Exploring a minibinder against OmpR

The binder covers a stretch of the alphaproteobacterial transcriptional regulatory protein OmpR where an exposed strand edge runs between helices. Hydrophobic side chains mingle there with lysines and arginines, and the target's C-terminal tail lies alongside. Every structure and binding outcome described here is computed, not measured.

Target sequence: MLKSSSKMDLGNTKVLVVDDDLHALDLLVSVLSGFRIKEPVVCRDGEQAREAISRQAFDLIILDAEMPGEDGFSVLSDTRAKTKSPNFTAPIMMMSAHTSINRVYRARNAGANIVIKKPIVPAILLKRIEWLARDRRDFVESDGFRGPDRRTKQGLAPENQERRADALALISDSTRALSQDDINSLFD

Starting binder: RFEFMIMLTLKDPDGNELVVKDVFILTKVDGKVTKIGDKDDSELEGNNFYSLVDIDKFSEDVKTFVLVIVVENSKGETAMVVEKY

Computed backbone of the complex, before any changes:
């Protein structure tokens, strides 16, 4: 009956979503419903997350890094420390508003599969969740870094969250030739 | 195995369609700038842009990096979007 193609039936995917911000949770649940994931387990803090992780296996854990009390790094580390748990190898997507390089290294070293800088773009998040579900085997097998897969160019949900490209108008005259001085000024 | 992803929505002020002409992921150490990524690490679909940043290409002294996106609208006008991290 079902086989490897059942990974494409995302309606049965068990997803945990952890974020203390109710608006972020609503957004993430809405994104997941785009794959017919109607009832993700939702947690608002690290203690709830650890309890949920102890009670069932998840196919994907979406974890906010910045939460009051027990933060997402603590949940991540605890999850990866429990080698006999069915969640030991669960894909963990970490979202953070503060992605200093040291924090990104910390997330990787603690065992996150992906770190996303907030704010998120729902259409891209949806595509990345699908890609992660399809390419989980390739992601694990390579152990190395892979650039964007050709298949990551699949069509997505309509455009949502918008930022004006205000820098676009401000620098249009200066984009033709980047001198070494122009490049150095980007770090100012 | 591991990904660090940055997402942006890019929009021309007048609503014209955009294409990405180039992308630079740049680091700077001791006055020397190094490119560690380019547009092959990125994609724009409609107005939804993302870039994958390979932190293993950073030297150990890197503290910040810059994402530069060169875009062109349907009128042939170009601009640079700069994000500092």
């Amino acid at each position: 009956m079902l086989k490897s193609s059942s990974k494409m039936d995302l309606g049965n995917t068990k997803v945990l979503v952890v974020d203390d911000d109710l608006h972020a949770l609503d957004l993430l649940v809405s994104v997941l419903s785009g794959f017919r994931i109607k009832e993700p387990v939702v947690c608002r803090d690290g203690e709830q997350a650890r309890e949920a992780i102890s009670r069932q296996a998840f196919d994907l854990i979406i974890l906010d890094a910045e939460m009051p009390g027990e933060d997402g790094f603590s949940v991540l580390s605890d999850t990866r420390a429990k080698t006999k748990s069915p969640n030991f190898t669960a894909p963990i997507m970490m979202m953070s508003a503060h992605t200093s390089i040291n924090r990104v290294y910390r997330a990787r070293n603690a065992g996150a599969n992906i770190v996303i800088k907030k704010p998120i773009v729902p259409a891209i998040l949806l595509k990345r969740i699908e890609w992660l579900a399809r390419d989980r085997r390739d992601f694990v097998e390579s152990d190395g870094f892979r650039g964007p897969d050709r298949r990551t160019k699949q069509g997505l949900a309509p455009e949502n969250q918008e930022r004006r490209a205000d820098a676009l108008a401000l620098i249009s005259d200066s984009t033709r030739a980047l001198s070494q001085d122009d490049i150095n000024s980007l770090f100012d | 195995r591991f990904e660090f992803m940055i997402m942006l929505t890019l929009k021309d002020p007048d609503g014209n369609e955009l294409v990405v002409k180039d992308v630079f992921i740049l680091t700077k150490v001791d006055g020397k700038v190094t490119k560690i990524g380019d547009k092959d690490d990125s994609e724009l679909e409609g107005n939804n842009f993302y870039s994958l940043v390979d932190i293993d290409k950073f030297s150990e002294d890197v503290k910040t990096f810059v994402l530069v996106i060169v875009v062109e609208n349907s009128k042939g006008e170009t601009a640079m979007v700069v994000e500092k991290y």

At the start, the binder's first strand pairs with the target's backbone at N113, V115 and K117. The binder has 85 residues, and every target residue mentioned has a higher number. Each trial modifies the parent, meaning the best design so far, and substitutions carry forward only when the variant becomes the new parent.

Trial 1. In this binder, D to N at position 41 with Y to H at position 85 is predicted to boost binding. Position 41 has no lasting target contact in either form, and H85 rests against target K117 as the tyrosine does. Binder K84 trades a hydrogen bond to the F187 backbone for packing against L186, while V62 leaves I101. These contacts do not clearly explain the gain. The variant becomes the parent.

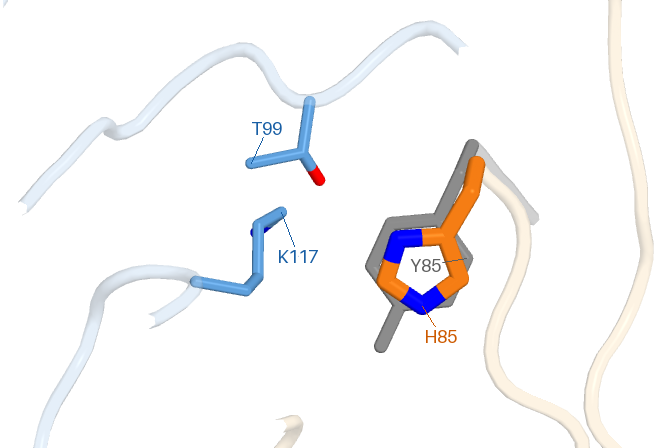
Y to H at position 85 near target T99 and K117, with the old side chain gray, the new one orange and target residues blue. These views use one predicted model apiece and draw its polar contacts as dashes; the description keeps to bonds found in a majority of the models.

Trial 2. Once F to W at position 4 and M to I at position 7 are made, the predicted interaction is severely undermined. In the parent, F4 lies against target T99, V104 and V115, while M7 reaches I116, I120, V121, I124 and L125. The variant cannot be placed reliably. A larger ring or a shorter, branched chain may fit these hydrophobic patches poorly.

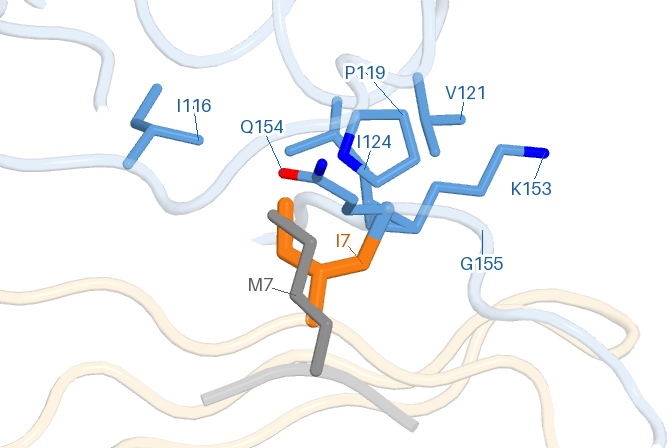
M to I at position 7, with target I116, P119, V121 and I124.

Trial 3. Model output for F to D at position 2 with N to I at position 48 indicates greatly impaired binding. The parent's F2 nestles among target V104, R108, A112, I114 and V115, and N48 touches V121 and I124. No dependable arrangement emerges. Burying a carboxylate where a ring sits is probably costly, though the isoleucine may contribute.

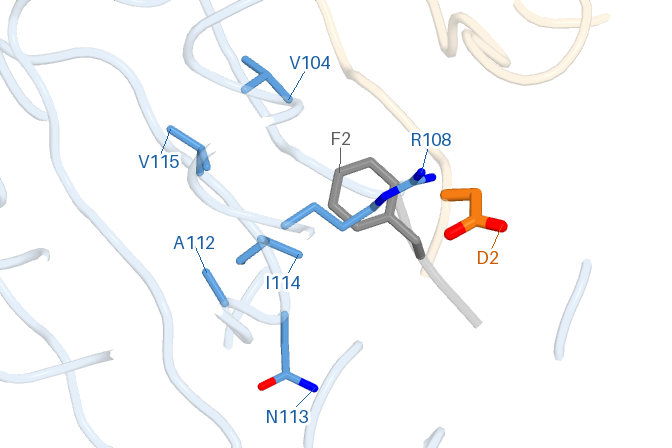
F to D at position 2, with target V104, R108, A112 and V115.

Trial 4. The variant assessed here has F to I at position 2 and Y to W at position 50, and its predicted binding is far weaker than the parent's. The binder shifts, with I2 losing target V104 and I114 and gaining A107. W50 keeps the contact with I124. Hydrophobicity alone may be insufficient at position 2.

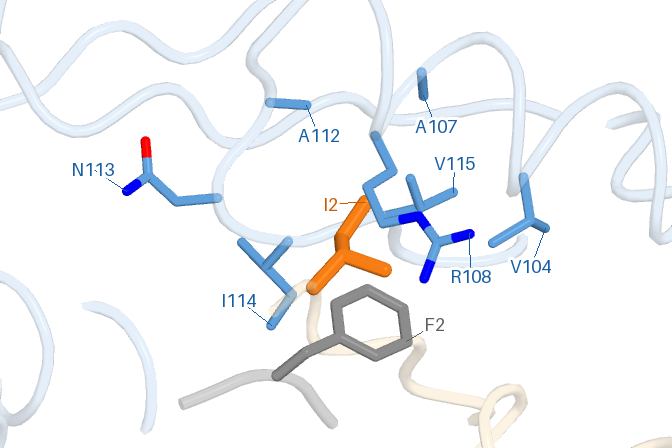
F to I at position 2, with target V104, A107, R108 and I114.

Trial 5. The complex bearing T to E at position 9 and D to W at position 56 is predicted to be much looser. The parent's T9 only grazes target V121, R164 and A167, whereas loop residue D56 forms a salt bridge with R108. Tryptophan cannot supply that charge pairing, a plausible cost, although the variant's placement is uncertain.

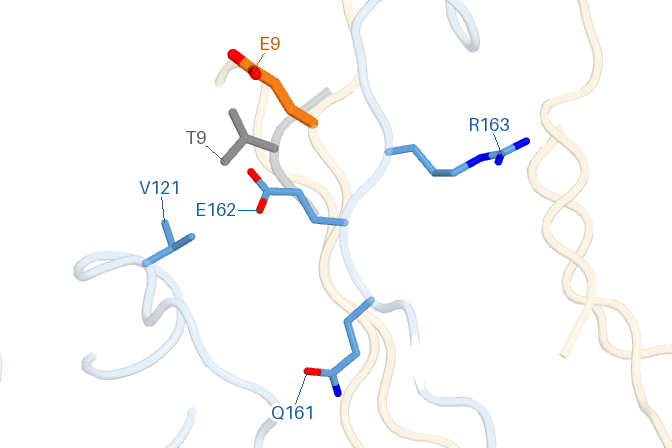
T to E at position 9, with target V121, Q161, E162 and R163.

Trial 6. In this binder, F to I at position 2 with T to W at position 9 sharply reduces predicted binding. Despite its size, W9 merely brushes the target, and I2 again exchanges V104 and I114 for A107. Two large setbacks sharing this isoleucine suggest that the lost ring matters, without isolating it.

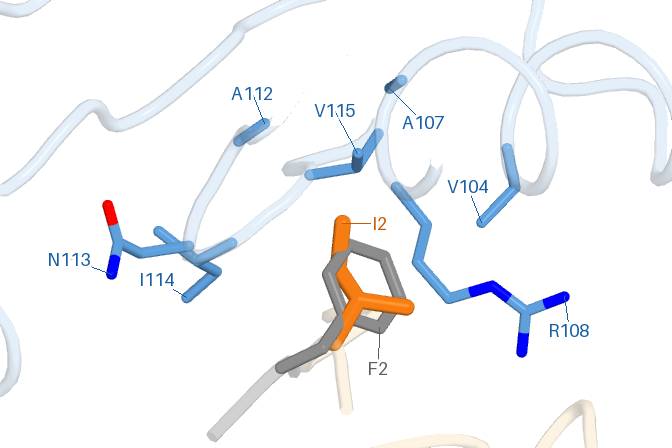
F to I at position 2, with target V104, A107, A112 and V115.

Trial 7. Once F to W at position 2 and A to I at position 79 are made, the modelled interaction is undermined. The binder repositions, and W2 keeps target V104, R108 and V115 but loses A112 and I114. Where A79 meets L170, I79 only skims I171. Either larger side chain may fit less snugly.

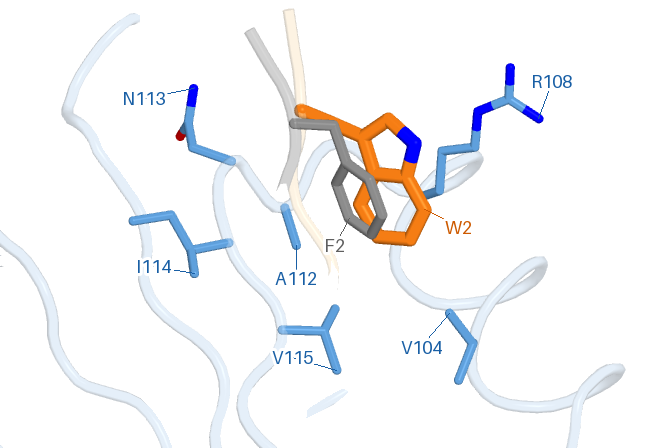
F to W at position 2, with target V104, R108, A112 and I114.

Trial 8. Model output for D to E at position 56 with F to E at position 58 shows severely impaired binding. In the parent, these loop residues pair with target R108 and cover I101, respectively. The variant has no trustworthy placement. Glutamate preserves the charge at 56 but lengthens its reach, and at 58 it probably makes a poor partner for isoleucine.

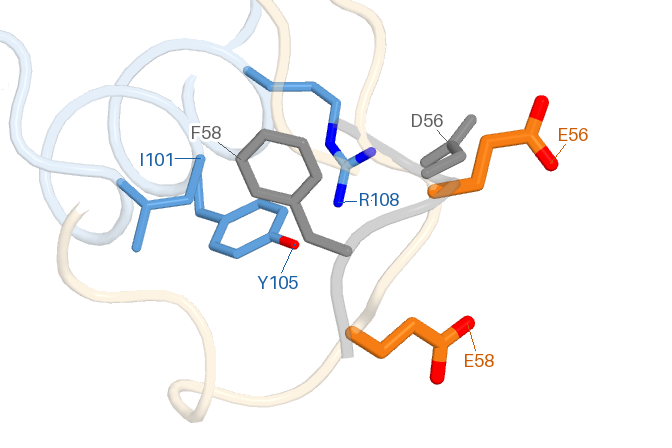
D to E at position 56 and F to E at position 58, overlaid on the parent's pose, with target I101, Y105 and R108.

Trial 9. The complex bearing E to D at position 60 and M to N at position 80 is predicted to be tighter. Loop position 60 makes no consistent target contact either way. M80, in the last strand, leans on target L178, whereas N80 only brushes R176 and L178. The binder shifts and its L26 gains I183, which might help, but the cause is unclear. This variant becomes the parent.

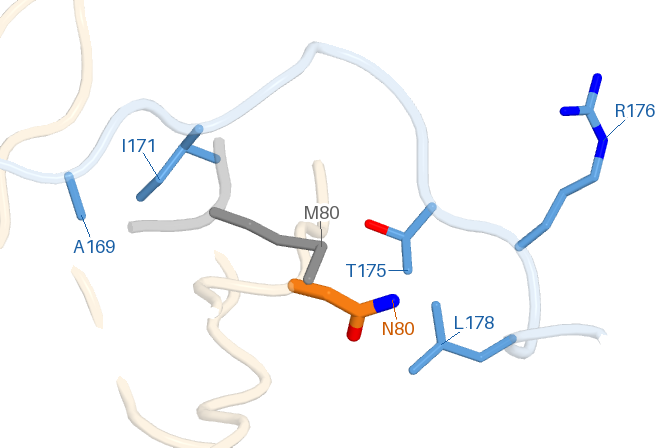
M to N at position 80, with target T175, R176 and L178.

Trial 10. In this binder, E to F at position 3 with F to L at position 65 reduces predicted binding. F3 keeps the backbone hydrogen bonds to target N113 and V115 and meets W131, but gives up I114 and the salt bridge to R128. L65 still touches I101, though in the shifted complex binder F58 loses I101 and M7 loses L125. Lost charge pairing and lost packing could both matter.

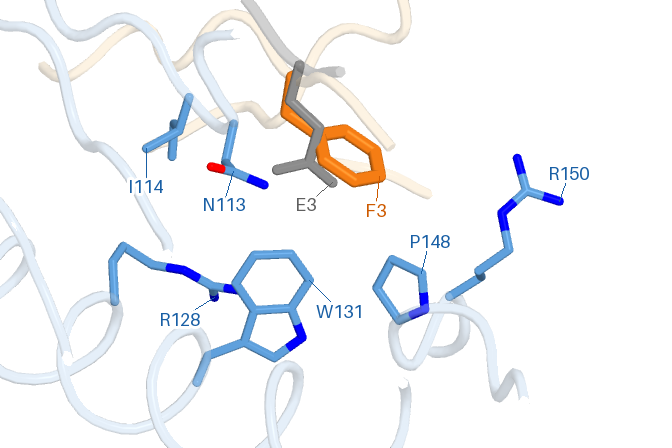
E to F at position 3, with target N113, I114, R128 and W131.

Trial 11. Once E to F at position 3 and Y to S at position 50 are made, the computed interaction is weakened. F3 again swaps target R128 and I114 for W131 as the binder moves. S50 retains I124 and adds a hydrogen bond to R128, perhaps too little to replace a salt bridge.

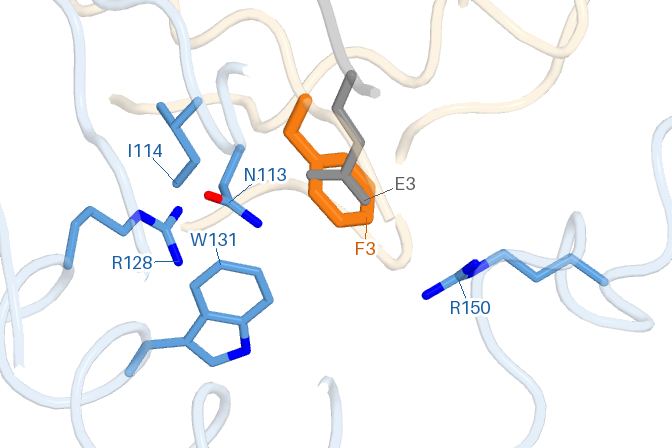
E to F at position 3, with target I114, R128, W131 and R150.

Trial 12. This variant has T to S at position 27 and D to N at position 38, and its predicted binding is far weaker than the parent's. T27 scarcely reaches target F187, and D38 has no stable target contact, yet the variant cannot be docked with confidence. The contacts offer no explanation. Threonine favors strands more than serine does, so the binder's own fold may be involved.

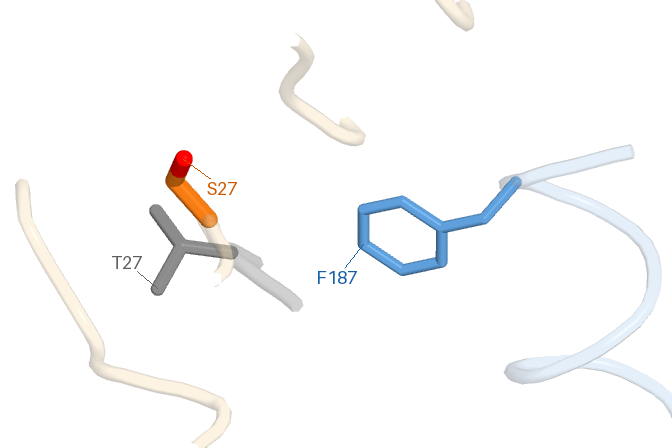
T to S at position 27, overlaid on the parent's pose, with target F187.

Trial 13. The complex bearing E to F at position 3 and T to I at position 64 is expected to be much looser. In a shifted arrangement, F3 touches target I114 and V140 but lacks the R128 salt bridge, and binder M7 loses L125. I64 engages F187 more fully than threonine does, so an added hydrophobic contact need not mean a better design.

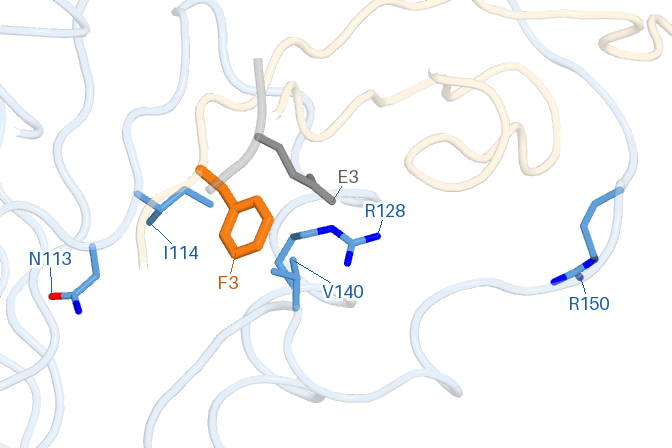
E to F at position 3, with target I114, R128 and V140.

Trial 14. In this binder, T to S at position 27 with Y to S at position 50 greatly reduces predicted binding. The parent's T27 grazes target F187 and Y50 covers I124, while the variant's contacts are unresolved. Serine at 50 still allows a defined complex in trial 11, so suspicion falls on position 27 or the combination.

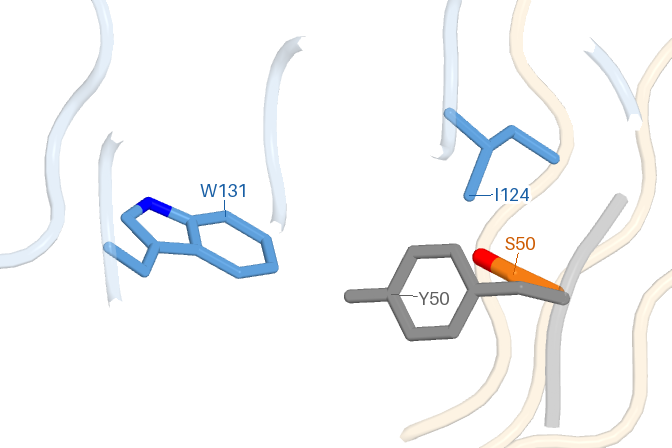
Y to S at position 50, overlaid on the parent's pose, with target I124 and W131.

Trial 15. Once M to L at position 5 and T to S at position 27 are made, the modelled interaction is badly undermined. The parent's M5 forms backbone hydrogen bonds with target V115 and K117 and lies along R128. No reliable complex emerges. Leucine can form the same backbone bonds, which again hints at the serine.

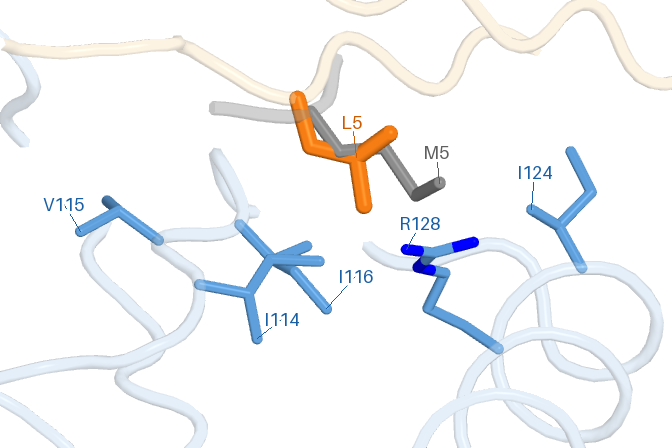
M to L at position 5, overlaid on the parent's pose, with target V115, I116 and R128.

Trial 16. Model output for E to F at position 3 with F to Y at position 58 points to greatly impaired binding. The pair removes the charge facing target R128 and adds a hydroxyl to the ring covering I101. Either could be unfavorable, but the variant's position is too uncertain to say.

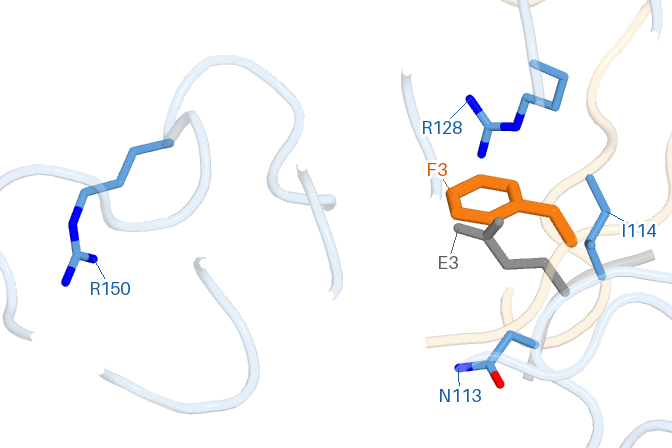
E to F at position 3, with target N113, I114, R128 and R150.

Trial 17. Here the variant has E to F at position 3 and M to L at position 5, and its computed binding is far weaker than the parent's. Strand pairing survives a shift, F3 meets target I114, W131 and F139, and L5 adds I114 and I116. This extra packing apparently cannot offset losing the R128 salt bridge and binder M7's contact with L125.

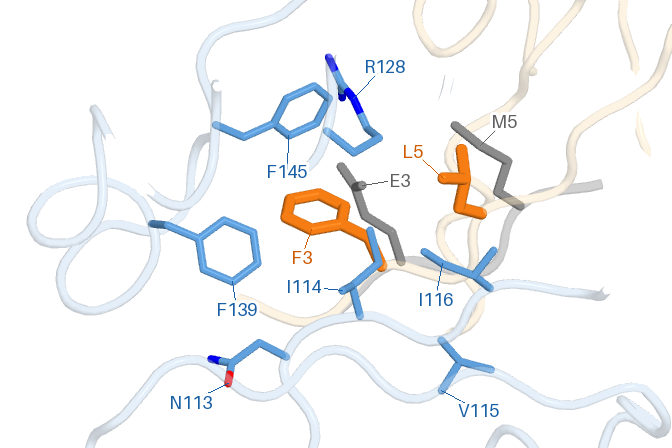
E to F at position 3 and M to L at position 5, with target I114, I116, R128 and F139.

Trial 18. The complex bearing T to S at position 27 and T to I at position 64 is predicted to be much looser. Both parent threonines lie at the fringe of target F187, and the variant finds no convincing placement. Such light contacts do not explain the loss, but every variant with S27 behaves this way, suggesting a structural role for T27.

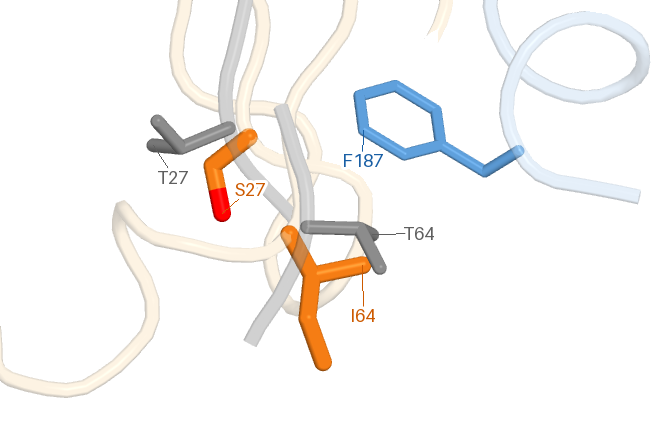
T to S at position 27 and T to I at position 64, overlaid on the parent's pose, with target F187.

The best design comes from trial 9 and is predicted to bind far better than the start, with a confidently modelled interface. It carries D to N at position 41, E to D at position 60, M to N at position 80 and Y to H at position 85. These arrive in pairs, so none earns individual credit.

Final binder: RFEFMIMLTLKDPDGNELVVKDVFILTKVDGKVTKIGDKDNSELEGNNFYSLVDIDKFSDDVKTFVLVIVVENSKGETANVVEKH

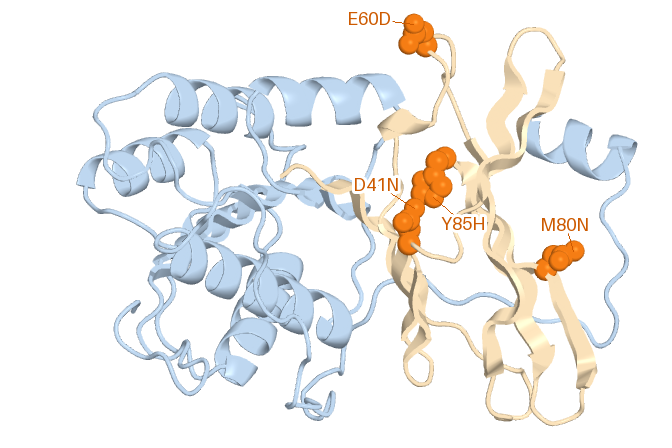
The final complex, with the target pale blue, the binder pale orange and side chains that differ from the start as orange spheres.

The predictions favor a binder whose first strand pairs with target N113, V115 and K117 through positions 3 and 5. Around it, they favor phenylalanines at 2 and 4 against V104 and V115, a flexible methionine at 7 among I116, I120 and L125, and hydrophobic rings at 58 and 65 over I101. Acidic side chains at binder positions 3, 45 and 56 meet target R128, K127 and R108, respectively, while aliphatic residues at 26, 33, 66 and 82 cover the tail's I183, L186 and F187.

Because all substitutions are paired, the cautions are inferences. The predictions disfavor replacing binder F2, even with another hydrophobic residue, trading the salt bridges at 3 or 56 for aromatic bulk, and placing charge against hydrophobic patches. They also favor keeping threonine at 27, however modest its contact with the target.